Designing a minibinder for acetolactate synthase

A phenylalanine on a strand, ringed by binder side chains, marks this site on acetolactate synthase from a Planctomycetaceae bacterium. The structures and the effects on binding described here all come from computation, not experiment.

Target sequence: MPSSWDEDSAVGPATSRGRDWPCLRQFVIFLENRVGSLHDLLRRVERDDLRIVALSIVDSSDCAVARVIVDHYERAQELLRFSGMHFFETDVIGLLLPRVEQPHTAVLGSMMSAELNVQYVYPMLYRRGGRGSIALYATETEEVLRVVRERGLELVTEDDLIHLDEFG

Starting binder: MFIVFKVSFQGEDKAALLLIDEDGFAYEVLYDLKKEEIVMVNDSEADKEELKKAIEEYLEENR

Backbone model:
Amino acid sequence: MPSSWDEDSAVGPATSRGRDWPCLRQFVIFLENRVGSLHDLLRRVERDDLRIVALSIVDSSDCAVARVIVDHYERAQELLRFSGMHFFETDVIGLLLPRVEQPHTAVLGSMMSAELNVQYVYPMLYRRGGRGSIALYATETEEVLRVVRERGLELVTEDDLIHLDEFG
Amino acid sequence: MFIVFKVSFQGEDKAALLLIDEDGFAYEVLYDLKKEEIVMVNDSEADKEELKKAIEEYLEENR
Repeated sequence: MPSSWDEDSAVGPATSRGRDWPCLRQFVIFLENRVGSLHDLLRRVERDDLRIVALSIVDSSDCAVARVIVDHYERAQELLRFSGMHFFETDVIGLLLPRVEQPHTAVLGSMMSAELNVQYVYPMLYRRGGRGSIALYATETEEVLRVVRERGLELVTEDDLIHLDEFG
Repeated sequence: MFIVFKVSFQGEDKAALLLIDEDGFAYEVLYDLKKEEIVMVNDSEADKEELKKAIEEYLEENR
């Protein structure tokens, strides 16, 4: 392949079978650290046509930060933008847990062996063939993706999350 | 020392930022652009003065 194809530019709309950007998109939402803030978020996000696939809360003395992955990214993005909530979006890597006795250890051990810093992981509701899945965040995303590919770990993509609704 | 890894402007009033320290730890920050203050940070033990300095330096360089 020509080296000119290594650009990190935005993915075009017609790359249906090409390997574009394999990450999931996570919302990082800032909540006031008060009773009911998380519940208010959940009421705004959970709808008949929008489901939370993964949720992680980091609580500090000043605020709570909610990390959210949904089945329909653009729907949630629109909803959050009009809600007045403060948030940003970041890439996370969705991984299907391997069929081994200690699957979390196997995944995290692979990253540690490659000297990659994993900031956090949290479970996702997505399952395939009895295998659970996790969202993994690391600042060295491209290096993590390389390890995933080299170790034969399986990615969970945004397309997989959309199909979750089809089976539910 | 902190590096601004990602910024999302929330209109003219706020910026939501992701900063990374030299050990690779990530800090999720909400910054008030008009008051020039950190409003929220995901780690109460974070060095808010150093985070603020890094944010302001970034904003001056990327105005």

That residue is the target's Phe88, and the 63-residue binder meets it with Ser8, Ala16, Leu18 and Glu28. Nearby, the target offers the nonpolar Val28 and Phe30 and the polar Arg67, His86 and Gln119. Every mutation is in the binder, and each mutant is compared with the parent sequence, meaning the best design so far.

Q: What does Gln10Asn+Tyr31Phe do, changing a loop and the third strand?

A: It is predicted to strengthen binding, and both mutations enter the parent sequence. Gln10 hydrogen bonds to the target's backbone at Phe87, whereas the shorter Asn10 bonds at Met85, still resting against target His86. The binder's Ser8 picks up the bond to Phe87. Position 31 makes no lasting contact with either ring, so the loop seems the likelier cause, though neither mutation is tested alone.

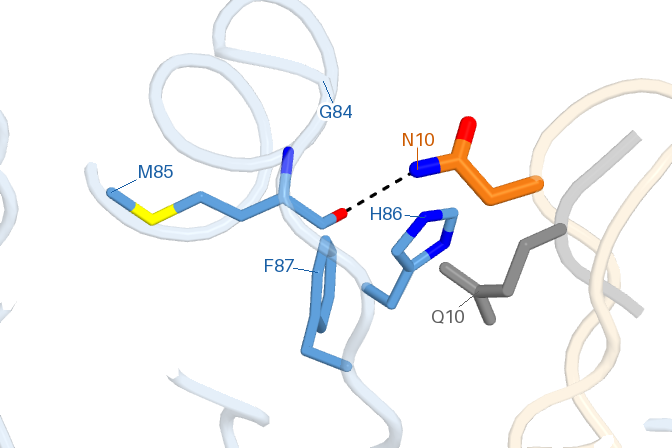
Gln10Asn, with the old side chain in gray, the new in orange, and target Met85, His86 and Phe87 in blue. Each close-up shows one of several predicted models, with close polar atoms joined by dashes; the discussion ignores those that don't recur across predictions.

Q: What happens when Glu28Arg reverses a charge on the third strand?

A: Binding is predicted to weaken greatly. Glu28 forms a salt bridge with target Arg67 and lies against target Val28, Phe30 and Phe88. The mutant cannot be placed reliably on the target, plausibly because an attractive pair has become two positive charges.

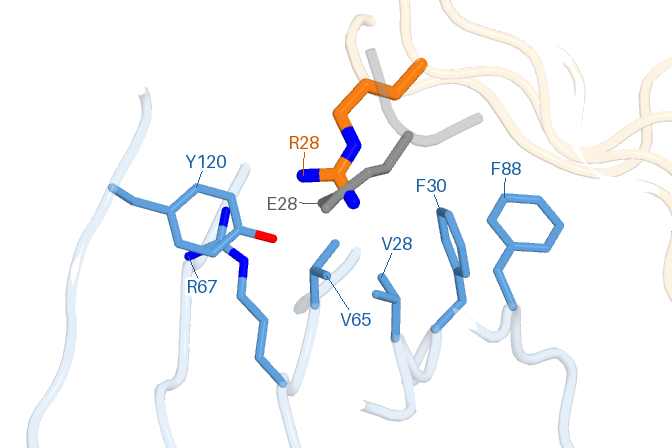
Glu28Arg beside target Val28, Phe30, Arg67 and Phe88.

Q: How does Met40Phe, on the fourth strand, fare?

A: Predicted binding is about the same, and Met40 stays. Both side chains cover the target's Phe30 and Cys63. The ring trades target Leu31 for Ser60 and Val65, while binder Val41 loses a backbone hydrogen bond to that serine. This patch appears to accept either large nonpolar residue.

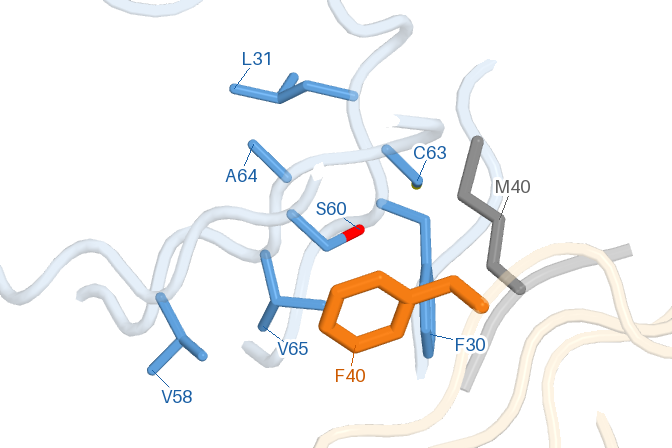
Met40Phe with target Phe30, Leu31, Ser60, Cys63 and Val65.

Q: What follows from Asn10Phe+Leu30Ala, in the loop and third strand?

A: The pair is predicted to weaken binding, and no dependable bound arrangement emerges. Phenylalanine lacks the amide that Asn10 offers to the backbone of target Met85, and alanine removes most of the side chain lying on target Phe30 and His86. Either loss could be responsible.

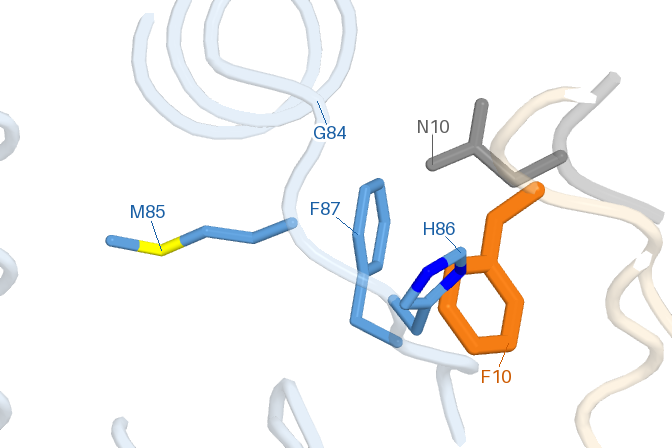
Asn10Phe, laid onto the parent's pose, near target Met85, His86 and Phe87.

Q: What is the effect of Lys14Val+Leu18Phe, both on the second strand?

A: Much weaker binding is predicted. In the parent sequence, Lys14 leans on target His86 and Leu18 on target Phe88. Valine may be too short for the first role, or phenylalanine too bulky for the second, but the mutant's placement is too uncertain to tell.

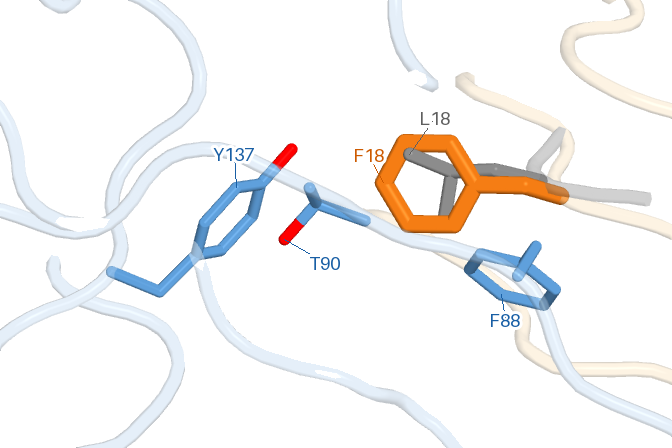
Leu18Phe among target Phe88, Thr90 and Tyr137.

Q: Phe5Asp replaces a ring on the first strand with an acid. What results?

A: It is predicted to strengthen binding greatly and is carried forward. Local contacts do not explain this, since Phe5 only grazes target Ala10 and Asp5 has no stable partner. Elsewhere, Asn10 adds hydrogen bonds to the target's backbone at Leu80 and Arg81, and binder Asp13 bonds to target His86, while the binder's Lys6, Glu28 and Val41 shed contacts. The benefit may be indirect, through a better seated loop.

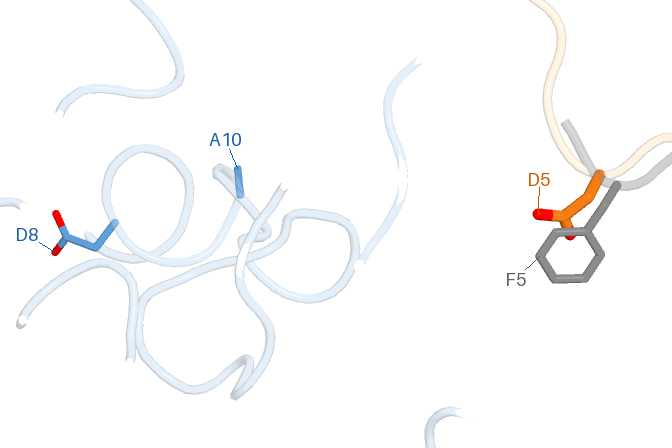
Phe5Asp near target Asp8 and Ala10.

Q: What comes of Asp23Leu+Phe25Leu, in a loop and the adjoining third strand?

A: The prediction is essentially unchanged binding, so neither is kept. Position 23 only brushes target Asn117 as either residue. Phe25 rests on target Gln119, which Leu25 scarcely reaches, suggesting that this aromatic contact contributes little.

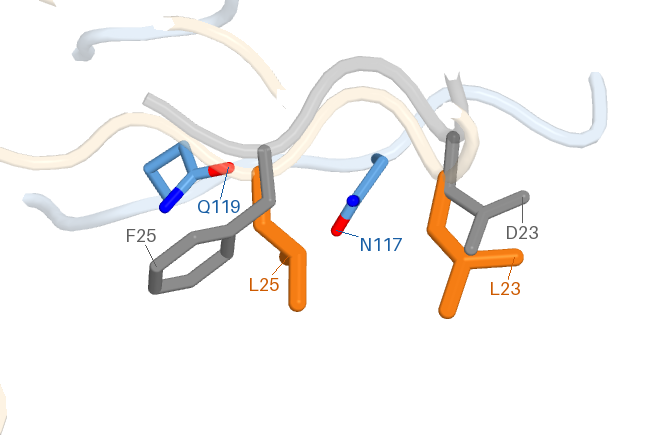
Asp23Leu+Phe25Leu beside target Asn117 and Gln119.

Q: How does Asn10Ile+Glu28Asp compare with the parent sequence?

A: This mutant is predicted to weaken binding. The shorter Asp28 keeps the salt bridge to target Arg67 and still meets the surrounding nonpolar residues. Ile10 touches target His86, but its hydrocarbon side chain cannot bond to the target's backbone at Leu80, Arg81 and Met85, and Asp13 loses its hydrogen bond too. The loop is the more likely culprit, although shortening the acid may also have a cost.

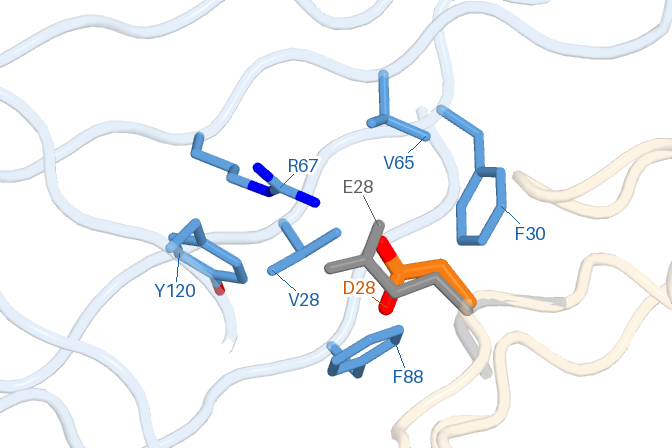
Glu28Asp with target Val28, Phe30, Arg67 and Phe88.

Q: And Asn10Leu+Glu28Lys, at the same positions?

A: These mutations are predicted to weaken binding sharply, with no trustworthy model of the complex. Leucine cannot supply the hydrogen bonds of Asn10, and lysine puts a positive charge where Glu28 pairs with target Arg67. Repulsion would agree with Glu28Arg, but the two effects cannot be separated here.

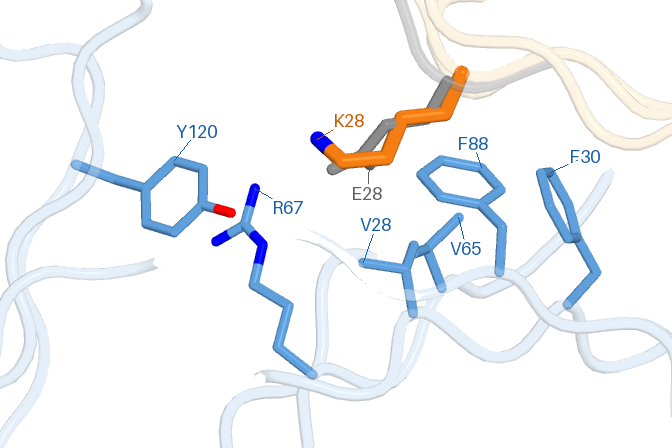
Glu28Lys near target Val28, Phe30, Arg67 and Phe88.

Q: What does Lys6Tyr+Asp13His do to the first strand and the loop after it?

A: A large weakening of binding is predicted. Tyr6 settles against target Phe88 and Glu89, which Lys6 only skims. However, His13 loses the hydrogen bond that Asp13 makes to target His86, Asn10 releases target Leu80 and Arg81, and Lys14 leaves target Glu32. The added packing apparently cannot offset a loosened loop, whichever mutation causes it.

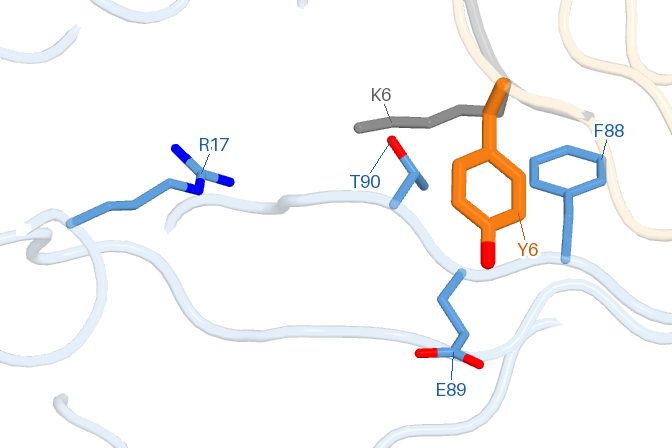
Lys6Tyr beside target Phe88, Glu89 and Thr90.

Q: What about Asn42His, in the loop after the fourth strand?

A: Binding is predicted to weaken. Asn42 has only glancing contact with target Cys63 and Gln119, while His42 reaches target Val58 and makes a backbone hydrogen bond with target Ser60. Yet the main-chain bond between binder Val41 and target Asp62 disappears, as do contacts of Asp13 and Lys14. Fitting the larger ring may disturb the rest of the interface.

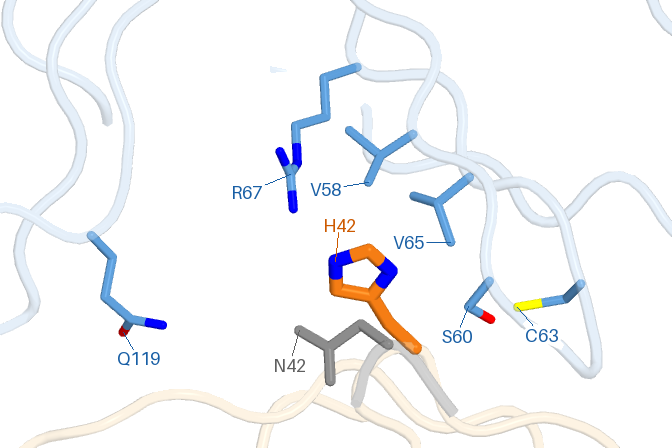
Asn42His with target Val58, Ser60, Cys63 and Gln119.

Q: Leu18Ile+Leu30Ala alters leucines on neighboring strands. What is the outcome?

A: It is predicted to weaken binding substantially. Ile18 still meets target Phe88, but Ala30 retains only target Phe30, whereas Leu30 also spans the target's Glu32 and His86. Ser8 and Asn10 lose hydrogen bonds to the target's backbone, though Asp23 gains a bond to target Asn117. Both mutants containing Leu30Ala fare poorly, which suggests that bulk matters there without isolating it.

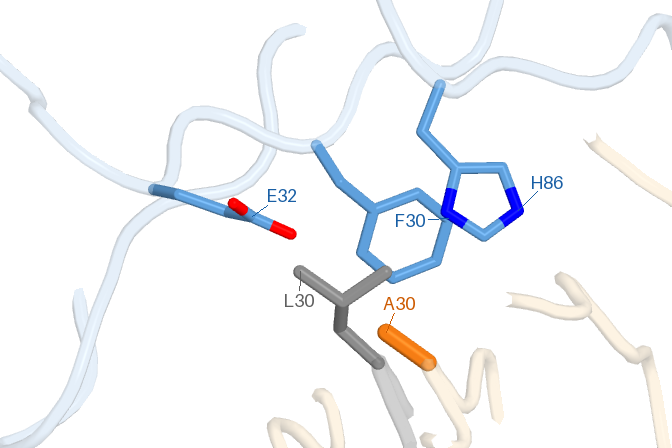
Leu30Ala beside target Phe30, Glu32 and His86.

Q: What does Phe25Gln do on the third strand?

A: It leaves predicted binding about level, and Phe25 is retained. Packing against target Gln119 gives way to a hydrogen bond with it, and binder Gly24 adds a backbone bond to the same residue. Position 25 seems tolerant of both polar and nonpolar side chains.

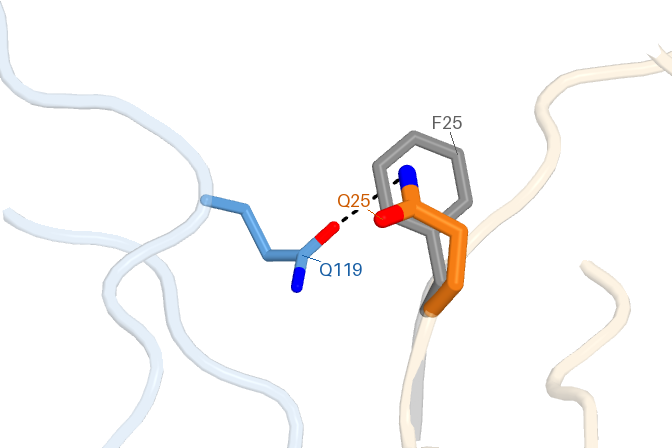
Phe25Gln next to target Gln119.

Q: How does Leu18Lys+Glu28Thr, on the second and third strands, turn out?

A: Predicted binding weakens markedly. Lys18 keeps the contact with target Phe88 and adds hydrogen bonds to target Thr90 and Tyr137. Thr28 touches the target's Phe30, Val65 and Phe88 but has no charge to pair with Arg67, and Asn10 and Asp13 also lose bonds. The missing salt bridge is a plausible cause, as is placing a charged lysine in a leucine's environment.

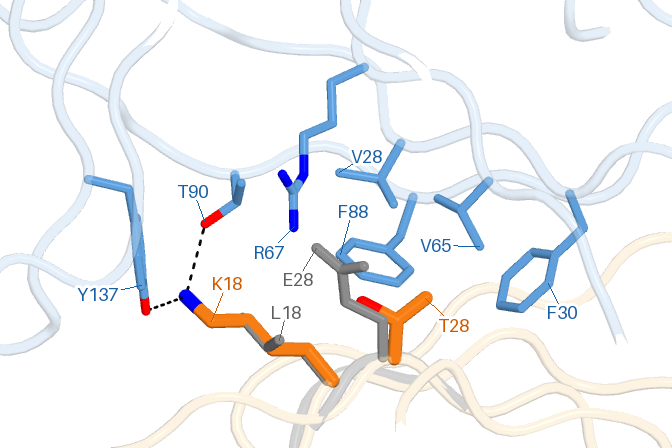
Leu18Lys+Glu28Thr among target Phe30, Arg67, Phe88, Thr90 and Tyr137.

Q: What happens when Asp13Leu+Glu28Tyr exchanges two acids for uncharged residues?

A: The combination is predicted to weaken binding severely. Tyr28 spreads across the target's nonpolar patch and hydrogen bonds to its Arg67 and Tyr120, but the salt bridge is gone and the binder shifts. Leu13 does not hold target His86, and Asn10 loses its bonds to the target's backbone. Broader contact at one position seems a poor exchange for these polar links.

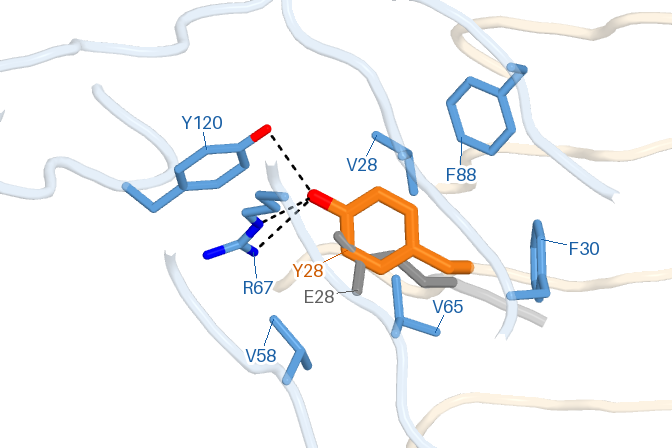
Glu28Tyr with target Phe30, Arg67, Phe88 and Tyr120.

Q: What is the effect of Lys6Arg on the first strand?

A: No appreciable change in binding is predicted, so Lys6 remains. Where lysine makes only slight contact, arginine lies on target Phe88, bonds to the backbone of target Glu89 and forms a salt bridge with target Asp91. The contacts do not explain why this brings no gain.

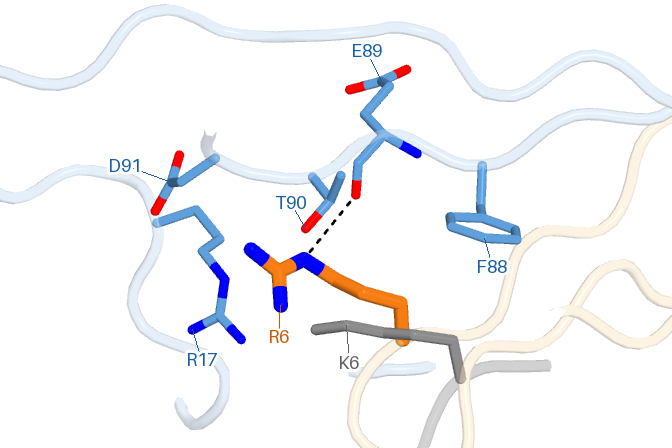
Lys6Arg beside target Phe88, Glu89 and Asp91.

Q: Ser8Gly+Asp23Gly removes side chains from the first strand and a loop. What follows?

A: The pair is predicted to strengthen binding, and both are kept. Gly8 gives up serine's hydrogen bond to target Phe87 and its packing on target Phe88, while position 23 still hardly reaches target Asn117. Asn10 gains a backbone hydrogen bond with target His86, and Glu28 leaves target Val28. Glycine's small size and flexibility may let the backbone settle, but neither mutation can be credited alone.

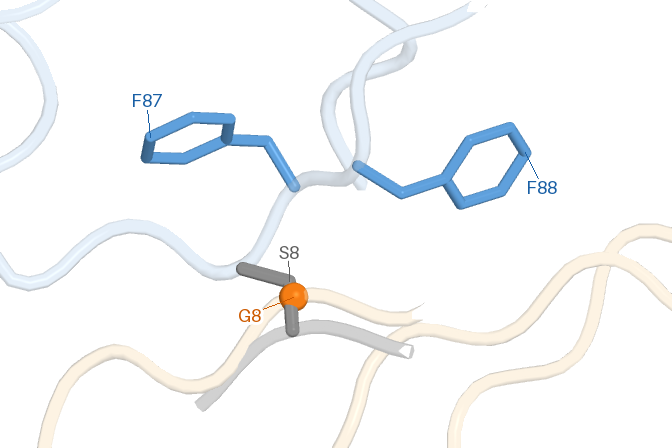
Ser8Gly next to target Phe87 and Phe88.

The best design overall is Phe5Asp+Ser8Gly+Gln10Asn+Asp23Gly+Tyr31Phe. It is predicted to bind far more strongly than the start, and its interface is modelled with confidence.

Final sequence: MFIVDKVGFNGEDKAALLLIDEGGFAYEVLFDLKKEEIVMVNDSEADKEELKKAIEEYLEENR

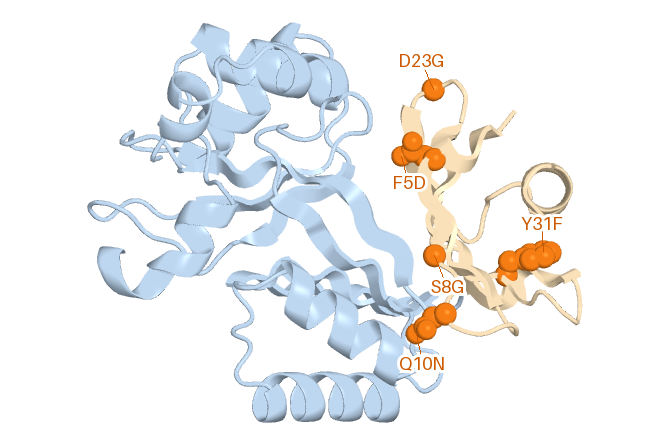
The whole final complex, with the target in pale blue, the binder in pale orange and side chains that differ from the start as orange spheres.

Against this target, the predictions favor an acid at binder position 28, with glutamate the best supported, facing target Arg67. They also favor a polar loop in which Asn10 bonds to the target's backbone at Leu80, Arg81 and Met85, and Asp13 to its His86. The binder's nonpolar Ala16, Leu18 and Leu30, with methionine or phenylalanine at 40, cover the target's Phe30 and Phe88. Aspartate at 5 and the glycine pair at 8 and 23 are favored despite little direct contact, while position 25 tolerates variety and position 6 accepts lysine or arginine.

The clearest thing to avoid is a positive charge at 28, and histidine at 42 is also disfavored. On the less direct evidence of paired mutations, so are neutral residues at 28, hydrophobic residues at 10, alanine at 30 and replacements for Asp13 or Leu18. The predictions generally favor preserving the salt bridge and the loop's hydrogen bonds over adding contacts at their expense.